The surface this nanobody covers is a patch of beta strands edged by loops and helical turns, where hydrophobic side chains lie among histidines and acidic residues. It belongs to subunit IIA of the PTS glucose transporter from Sporomusaceae bacterium SG130. All structures and outcomes here come from computation, and none has been measured in an experiment.

Target: MFGLFSKKSQLLAPLDGSVIAIDQVPDAVFAQKTVGDGAAIADVTGDLVCAPADGSLEMVFHTNHAFVVKTTDELEVLVHIGINTVELKGQGFERLVEPGTAVKAGQPIIRIDRSVILGAGLSLVTPVVITNGALLSSLEAAVGKTVKAGQDMLLSYKQK

Starting nanobody: QVQLVESGGGLVRTGGSLRLSCAASGSYVIIDEAKWYRQAPGLQREWIATIELGGTVEYASSVEGRFTGSRENEETVYLYLNNLEPEDTAVYYCEVELFFTRPTYWGQGTQVTVSS

Predicted complex (target, then binder):
Amino acid sequence: MFGLFSKKSQLLAPLDGSVIAIDQVPDAVFAQKTVGDGAAIADVTGDLVCAPADGSLEMVFHTNHAFVVKTTDELEVLVHIGINTVELKGQGFERLVEPGTAVKAGQPIIRIDRSVILGAGLSLVTPVVITNGALLSSLEAAVGKTVKAGQDMLLSYKQK
Amino acid sequence: QVQLVESGGGLVRTGGSLRLSCAASGSYVIIDEAKWYRQAPGLQREWIATIELGGTVEYASSVEGRFTGSRENEETVYLYLNNLEPEDTAVYYCEVELFFTRPTYWGQGTQVTVSS
């Protein structure tokens, strides 16, 4: 078997919860795939938001509610924690890793305080989207699965 | 809906410095790539720097060692102009590519004037 059983490439769930289709995100910009194709985590139960793949942490939003990982195979993956959470101005978010740093799949990037986010009346639904999806020939989401951050597959893909 | 604003230009003496700013506003704005250009009177627009998402900056040879590009955050980039000379007098523009949209967006430009 000379490598004929290569796995599809995967992005891991960055947060504990359940997987929903991207078109079910309660924000039209994500739901209409304006930012990119992907999936989201709903019913969030964890407090650590992890890198979905090995790569480089290209950006952390200045309010720490979102970050971008560039994967080792050149995908740009946006993890956007909650909806409208920029409005918290960083309250409830703790940056654990600075941008420009190499990261491993499952490495904690942001710690969240769910009670602060929910107390502000904001959704914890967390879109995970590939912003340069023209590189892909296929993308499949684990819709309907319960997932653990850094352990379970969220998206599987093949590149062109 | 997306607005892009350059600022920080002005009048400065030879040898002086300025910091130019390029700020994007709008819903879910993420600058993927920003390019700085300048246009002196009577000349064609000249590329001078590219600031990538990860913070890597490429420079035109005409500004090497004197200008420094940087990214402040997902919405804002800077261009530091050091050791300015009269031939640096131009309108400076930024052009940005956003994560979720193509085509690119341009600002209105900011005037830099370097006096002897």
């Amino acid at each position: 078997m000379f490598g004929l059983f290569s796995k599809k490439s995967q992005l891991l769930a960055p947060l504990d919860g359940s997987v929903i289709a991207i078109d079910q995100v309660p924000d039209a910009v994500f739901a209409q795939k304006t930012v990119g194709d992907g999936a989201a985590i709903a019913d969030v139960t964890g407090d650590l938001v992890c890198a979905p793949a090995d790569g480089s942490l290209e950006m952390v939003f200045h309010t720490n509610h979102a970050f971008v990982v560039k994967t080792t195979d050149e995908l740009e993956v946006l993890v956007h924690i909650g909806i409208n959470t920029v409005e918290l101005k960083g309250q409830g978010f703790e940056r654990l890793v600075e941008p420009g740093t190499a990261v491993k799949a499952g490495q904690p990037i942001i710690r969240i305080d769910r009670s602060v986010i929910l107390g502000a009346g904001l959704s914890l639904v967390t879109p995970v989207v590939i912003t340069n999806g023209a590189l892909l020939s296929s993308l499949e989401a684990a819709v309907g699965k319960t997932v653990k951050a850094g352990q379970d597959m969220l998206l599987s893909y093949k590149q062109k | 809906q997306v607005q892009l604003v350059e600022s920080g230009g002005g009048l400065v003496r030879t040898g002086g410095s300025l910091r130019l700013s390029c700020a994007a506003s709008g819903s879910y704005v993420i600058i993927d790539e920003a390019k700085w250009y300048r246009q002196a009177p009577g000349l064609q627009r000249e590329w001078i720097a590219t600031i990538e998402l990860g913070g890597t900056v490429e420079y035109a040879s005409s500004v090497e060692g004197r200008f420094t590009g940087s990214r402040e955050n997902e919405e804002t980039v800077y261009l530091y102009l050091n050791n300015l000379e009269p031939e640096d007098t131009a309108v400076y523009y930024c052009e940005v590519e956003l994560f979720f949209t193509r085509p690119t967006y341009w600002g209105q430009g900011t005037q830099v004037t370097v006096s002897s």

Numbering runs sequentially along each chain, without an antibody scheme. Every swap is in the binder, and each round is compared with the baseline, the best design up to that point.

At the outset, the binder's CDR1 rests on the target's Asp27, Val29, Phe30, Met59, Phe61 and His80. CDR2 touches Met59, and CDR3 reaches Val35, Val68, Glu76 and Thr131. The framework joins in through Arg71, Asn73 and Glu74, which between them meet the target's Met59, Phe61 and His62.

Round 1 is Asp32His, at a CDR1 position with no steady target contact. Predicted binding is much stronger, and the swap enters the baseline. His32 packs against the target's Glu76 and hydrogen-bonds to it, so the likely gain is replacing a like charge with a hydrogen-bond donor. Elsewhere, the binder's Leu53 trades Met59 for Glu76, Arg102 bonds to the backbone of target Thr131, and Tyr28 leaves target His80.

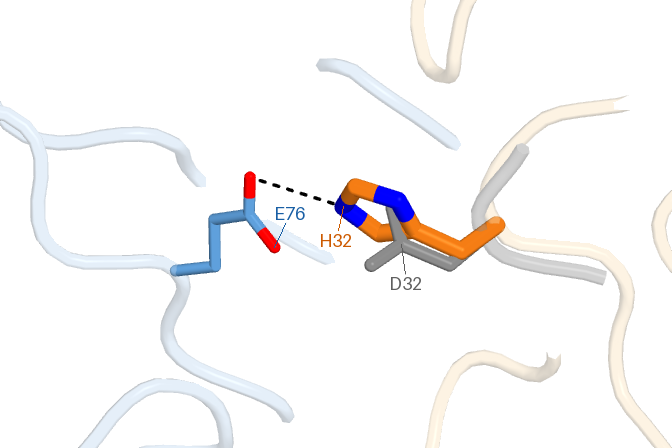
Asp32His beside target Glu76, with the old side chain gray, the new one orange and target residues blue. The close-ups each come from a single predicted structure, whose polar contacts are dashed; the text goes by what most predictions agree on, which may be fewer bonds.

Round 2 tries Tyr28Trp + Leu53Tyr. Tyr28 hydrogen-bonds to the target's Asp27 and packs on it, Val29 and Phe30, while Leu53 in CDR2 lies against Glu58 and Glu76. The pair is predicted to weaken binding greatly and is dropped. Trp28 picks up Val35 and His80 but gives up Asp27, and Tyr53 moves from Glu76 to Met59. The binder also loses His32's packing and its hydrogen bonds from Gly54 and Arg102, suggesting that the extra bulk unsettles neighboring contacts.

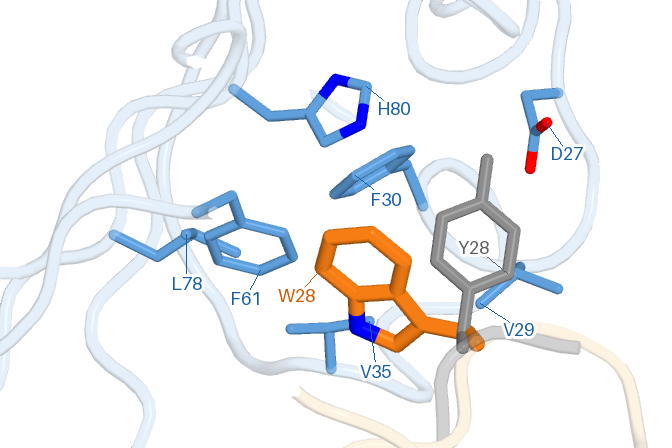
Tyr28Trp with target Asp27, Val29, Phe30, Val35 and His80.

Round 3 makes Phe99Leu in CDR3, where the ring packs on the target's Val68 and Thr131. Predicted binding is improved, so Leu99 stays. It touches only Thr131. A smaller hydrophobic side chain may fit more easily, though the contacts alone don't explain the gain.

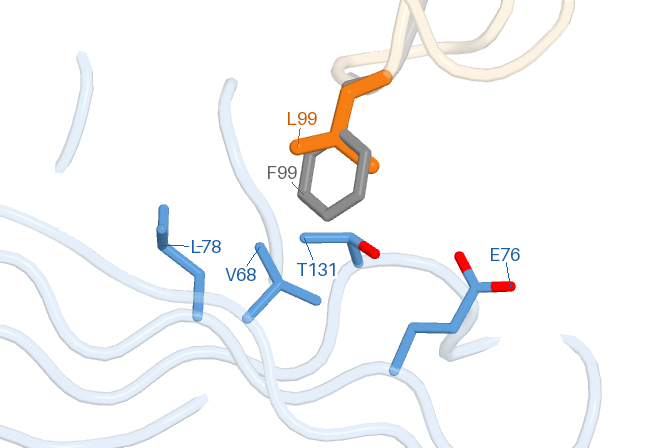
Phe99Leu near target Val68, Glu76, Leu78 and Thr131.

Round 4 combines Thr101Leu + Arg102Asn. Thr101 leans on the target's Thr34, and Arg102 forms a salt bridge with Glu76 and hydrogen bonds with Thr131, including its backbone. This is predicted to impair binding severely, and neither swap is kept. Both new residues lack steady contacts, and the binder's Phe100 comes off Leu78 and Thr131. Asparagine has neither arginine's reach nor its charge, a plausible cause, although the two swaps aren't separated.

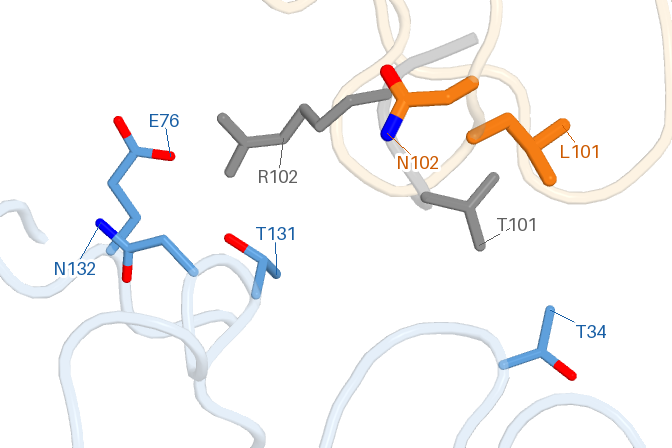
Thr101Leu + Arg102Asn with target Thr34, Glu76 and Thr131.

In round 5, Ile30Val + Leu53Val + Phe100Leu trims three hydrophobic residues. On the target, Ile30 covers Met59 and Phe61, Leu53 covers Glu58 and Glu76, and Phe100 covers Val35, Leu78 and Thr131. Predicted binding is weaker, and the baseline stands. Val30 keeps both partners, but Val53 only grazes the surface and Leu100 retains just Val35. Arg102 also drops a hydrogen bond to Thr131. The shorter side chains probably leave too much surface uncovered.

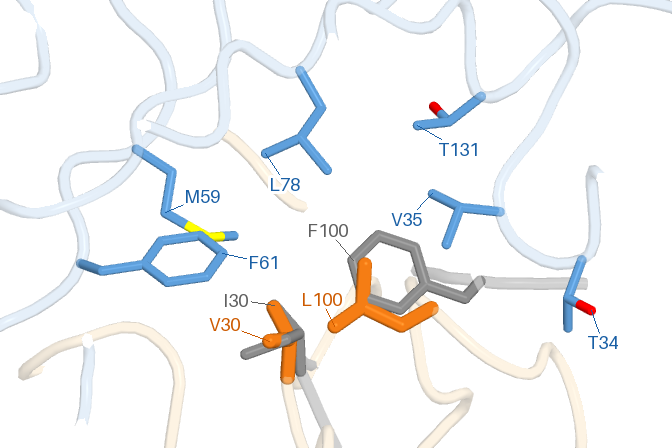
Ile30Val and Phe100Leu with target Val35, Met59, Phe61, Leu78 and Thr131.

Round 6 brings Tyr28Asp + Phe100Val + Arg102Leu. Tyr28 currently meets the target's Asp27, Val29 and Phe30, Phe100 spans Val35, Leu78 and Thr131, and Arg102 holds Glu76 and Thr131. Predicted binding is sharply reduced, so the set is discarded. Asp28 finds new partners, hydrogen-bonding to the target's His65 and His80 and packing on Val86. However, Val100 reaches only Val35 and Leu102 has no steady contact. Those CDR3 losses may outweigh anything the acid offers.

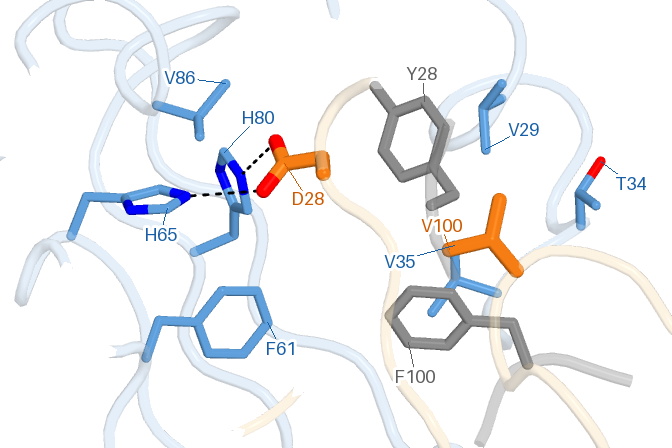
Tyr28Asp and Phe100Val with target Val35, Phe61, His65, His80 and Val86.

Round 7 is Tyr28Glu + Ile30Leu + Gly54Ser. Tyr28 has those same partners, Ile30 sits on the target's Met59 and Phe61, and the Gly54 backbone hydrogen-bonds to Glu58. Together they are predicted to strengthen binding, and all three are carried forward. The pose shifts: Glu28 hydrogen-bonds to the target's His65 and His80 while packing on Phe61, His80 and Val86. Leu30 keeps Phe61, and Ser54 only brushes Glu58.

The binder's Leu53 now rests on Met59 and Val68, and Arg102 loses its salt bridge to Glu76. A carboxylate accepting bonds from two histidines is an appealing explanation for the gain, but no single swap can take the credit.

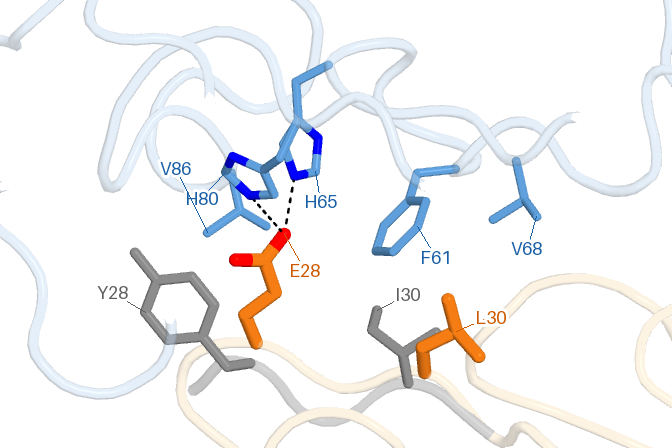
Tyr28Glu and Ile30Leu, with the old binder laid onto the new pose, near target Phe61, His65, His80 and Val86.

Round 8 tests Glu28Arg + Leu53Ile + Phe100Glu. Glu28 holds the target's histidine pair, Leu53 covers Met59 and Val68, and Phe100 now nestles among Val29, Phe30, Val35, Phe61 and Leu78. The combination is predicted to be strongly deleterious and is rejected. The model cannot place this variant reliably, so there are no new contacts to read. Reversing the charge by the histidines and putting an acid into a hydrophobic cluster are both reasonable suspects.

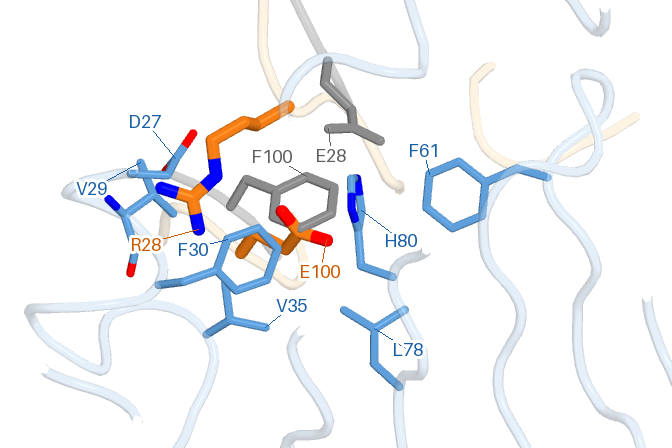
Glu28Arg and Phe100Glu, laid onto the earlier design's pose, with target Val29, Phe30, Val35, Phe61, Leu78 and His80.

Round 9 makes Val29Ile at the binder's own Val29, which just skims the target's Phe61. Predicted binding is unchanged, and valine remains. Isoleucine makes the same marginal contact, so its extra carbon apparently adds nothing useful.

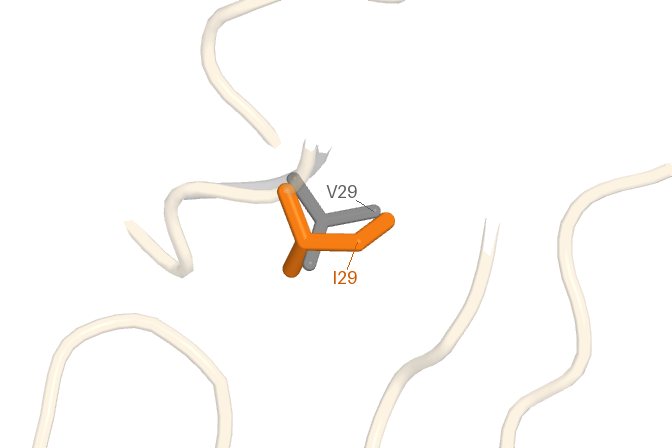
Val29Ile, with no target residue near enough to draw.

Round 10 is Thr101Gln, at a CDR3 residue with no steady contact in this pose. The swap is predicted to be neutral and is not adopted. Gln101 finds no partner either. The binder's Arg102 loses its hydrogen bonds to the backbone of target Thr34 and Val35 without evident cost, a caution against treating every modelled bond as essential.

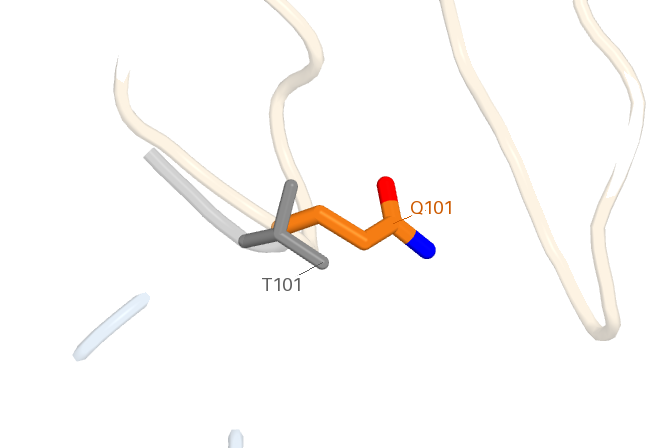
Thr101Gln, with no target residue within drawing range.

For round 11, Glu52Ser removes a charge from a CDR2 position that has no lasting target contact. Predicted binding stays about the same, as does the baseline. Serine also stays clear of the target, which probably accounts for the indifference.

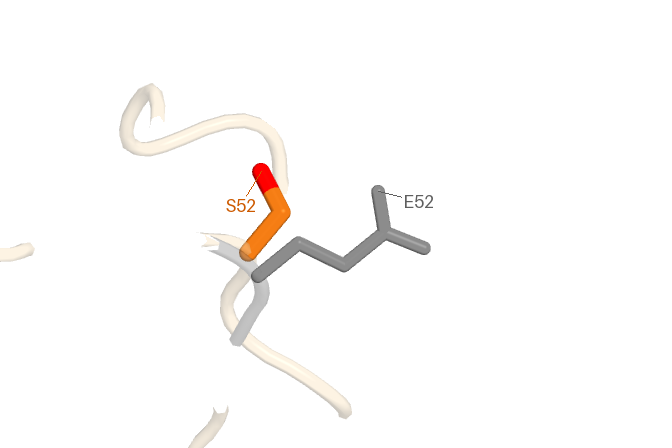
Glu52Ser, with no target residue close enough to show.

Round 12 pairs Leu53Asn + Arg102Gly. Leu53 packs on the target's Met59 and Val68, and Arg102 bonds to the backbone of Thr34 and Val35. Predicted binding is far weaker, and both swaps are set aside. Asn53 gains a hydrogen bond to Glu76 and the Ser54 backbone one to Glu58, but Gly102 holds nothing. The binder's Glu28 and Phe100 also lose some packing. The new polar bonds seem a poor exchange for the hydrophobic contact and the arginine.

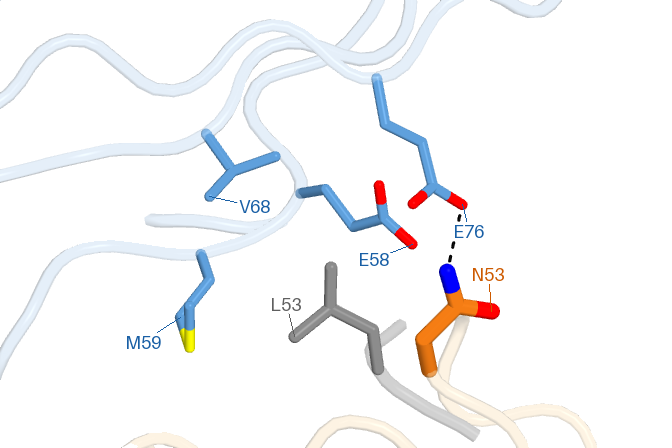
Leu53Asn among target Glu58, Met59, Val68 and Glu76.

Round 13 introduces Thr56Lys + Pro103Gln, in CDR2 and CDR3, where neither old residue steadily touches the target. The pair is predicted to improve binding and joins the baseline. The new residues make no steady contact either, and the only addition is Arg102 packing on target Thr34. Added positive charge facing an acidic surface or a more flexible CDR3 might help, but the contacts leave the cause open.

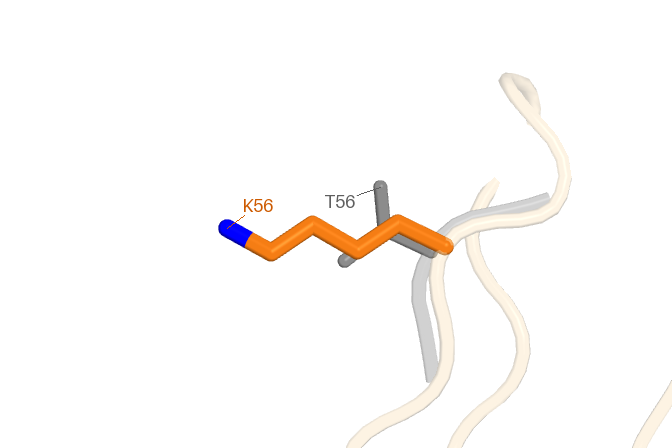
Thr56Lys, with no target residue near enough to appear.

Round 14 puts Ser27Asp into CDR1, where serine makes only glancing contact with the target's Val86. There is no real change in predicted binding, so serine is retained. The aspartate is equally peripheral and seems to have no partner for its charge.

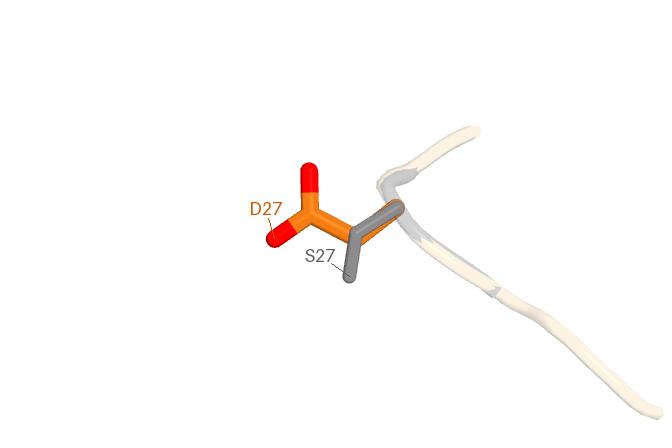
Ser27Asp, with no target residue close enough to include.

Round 15 tries Leu30Ile + Ser54Thr + Thr101Tyr. Leu30 packs on the target's Phe61, while Ser54 and Thr101 lightly touch Glu58 and Thr34, respectively. Predicted binding is greatly reduced, and the baseline holds. Ile30 still meets Phe61, Thr54 packs on Glu58, and Tyr101 has no steady partner. Both Glu28 and Phe100 of the binder lose their contact with Phe61, so disturbed packing around that ring is a possible cause, though the responsible swap is unclear.

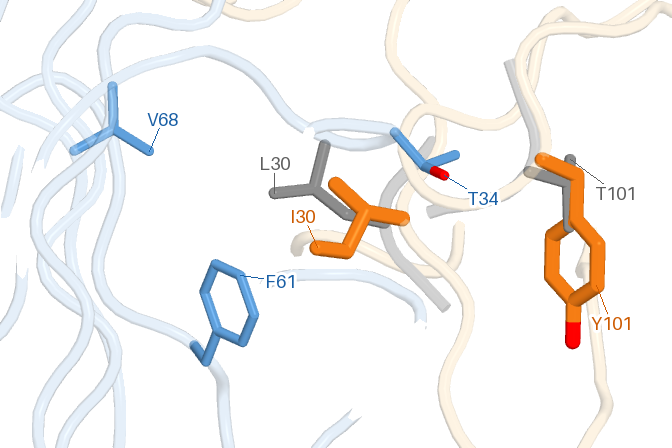
Leu30Ile and Thr101Tyr with target Thr34, Phe61 and Val68.

Round 16 is Leu30Glu + Arg102Phe. Leu30 lies on the target's Phe61, and Arg102 packs on Thr34 and bonds to the backbone of Thr34, Val35 and Thr131. These swaps are predicted to impair binding heavily and are not kept. No dependable pose emerges. On chemical grounds either could hurt, since glutamate is a poor partner for an aromatic face and phenylalanine's side chain cannot donate hydrogen bonds.

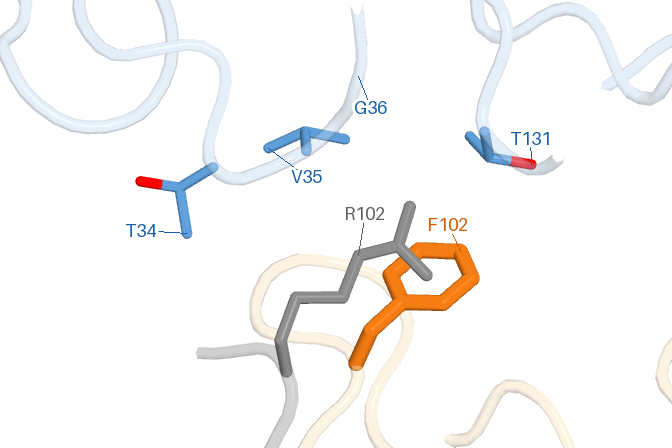
Arg102Phe beside target Thr34, Val35, Gly36 and Thr131.

Round 17 makes Glu28Asp + Leu99Ile + Phe100Leu. Glu28 bonds to the target's histidine pair and packs on Phe61 and Val86, Leu99 touches Val35 and Thr131, and Phe100 fills its hydrophobic cluster. Predicted binding is weaker, so the baseline is left as it is. Asp28 keeps both histidines but misses Phe61, Ile99 keeps only Thr131, and Leu100 reaches only Phe30 and Val35. Although Leu30 gains Met59, the thinner packing is the likely cost.

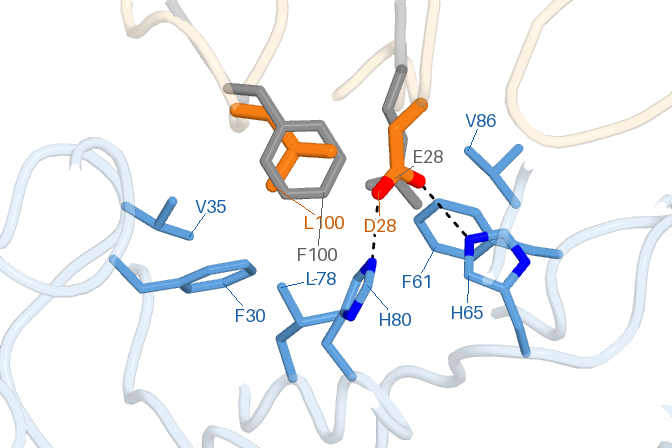
Glu28Asp and Phe100Leu with target Phe30, Val35, Phe61, His65, Leu78 and His80.

The best design is therefore the one from round 13, carrying Tyr28Glu + Ile30Leu + Asp32His + Gly54Ser + Thr56Lys + Phe99Leu + Pro103Gln. Its predicted binding is much stronger than the starting nanobody's, and its interface is modelled with confidence.

Final nanobody: QVQLVESGGGLVRTGGSLRLSCAASGSEVLIHEAKWYRQAPGLQREWIATIELSGKVEYASSVEGRFTGSRENEETVYLYLNNLEPEDTAVYYCEVELLFTRQTYWGQGTQVTVSS

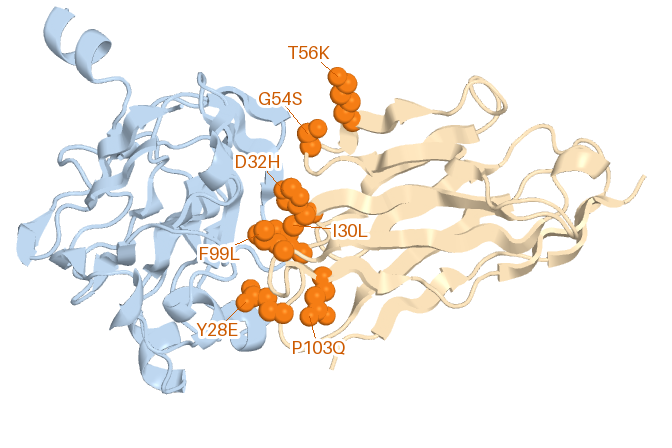
The final complex, with the target pale blue, the binder pale orange and the side chains that differ from the start as orange spheres.

For this target, the predictions favor a hydrophobic center flanked by well-placed polar residues. In the binder, that means Phe100 in the cluster formed by the target's Val29, Phe30, Val35, Phe61 and Leu78, with leucines at 30 against Phe61, at 53 against Met59 and Val68, and at 99 against Val35 and Thr131. Around these go His32 facing Glu76, Glu28 reaching His65 and His80, and Arg102 along the backbone of Thr34, Val35 and Thr131. The framework's Arg71, Asn73 and Glu74 cover the Met59 to His62 edge, though they are never varied.

Only the choices at 32 and 99 are supported by single swaps. Still, every variant that replaces Leu53, Phe100 or Arg102 has weaker predicted binding, whatever accompanies it. The predictions also argue against an aspartate at 32 and, less directly, against charges on the hydrophobic patch. The modest swaps at binder positions 27, 29, 52 and 101 are predicted to be neutral, while Lys56 and Gln103 are favored as a pair for reasons the contacts don't reveal.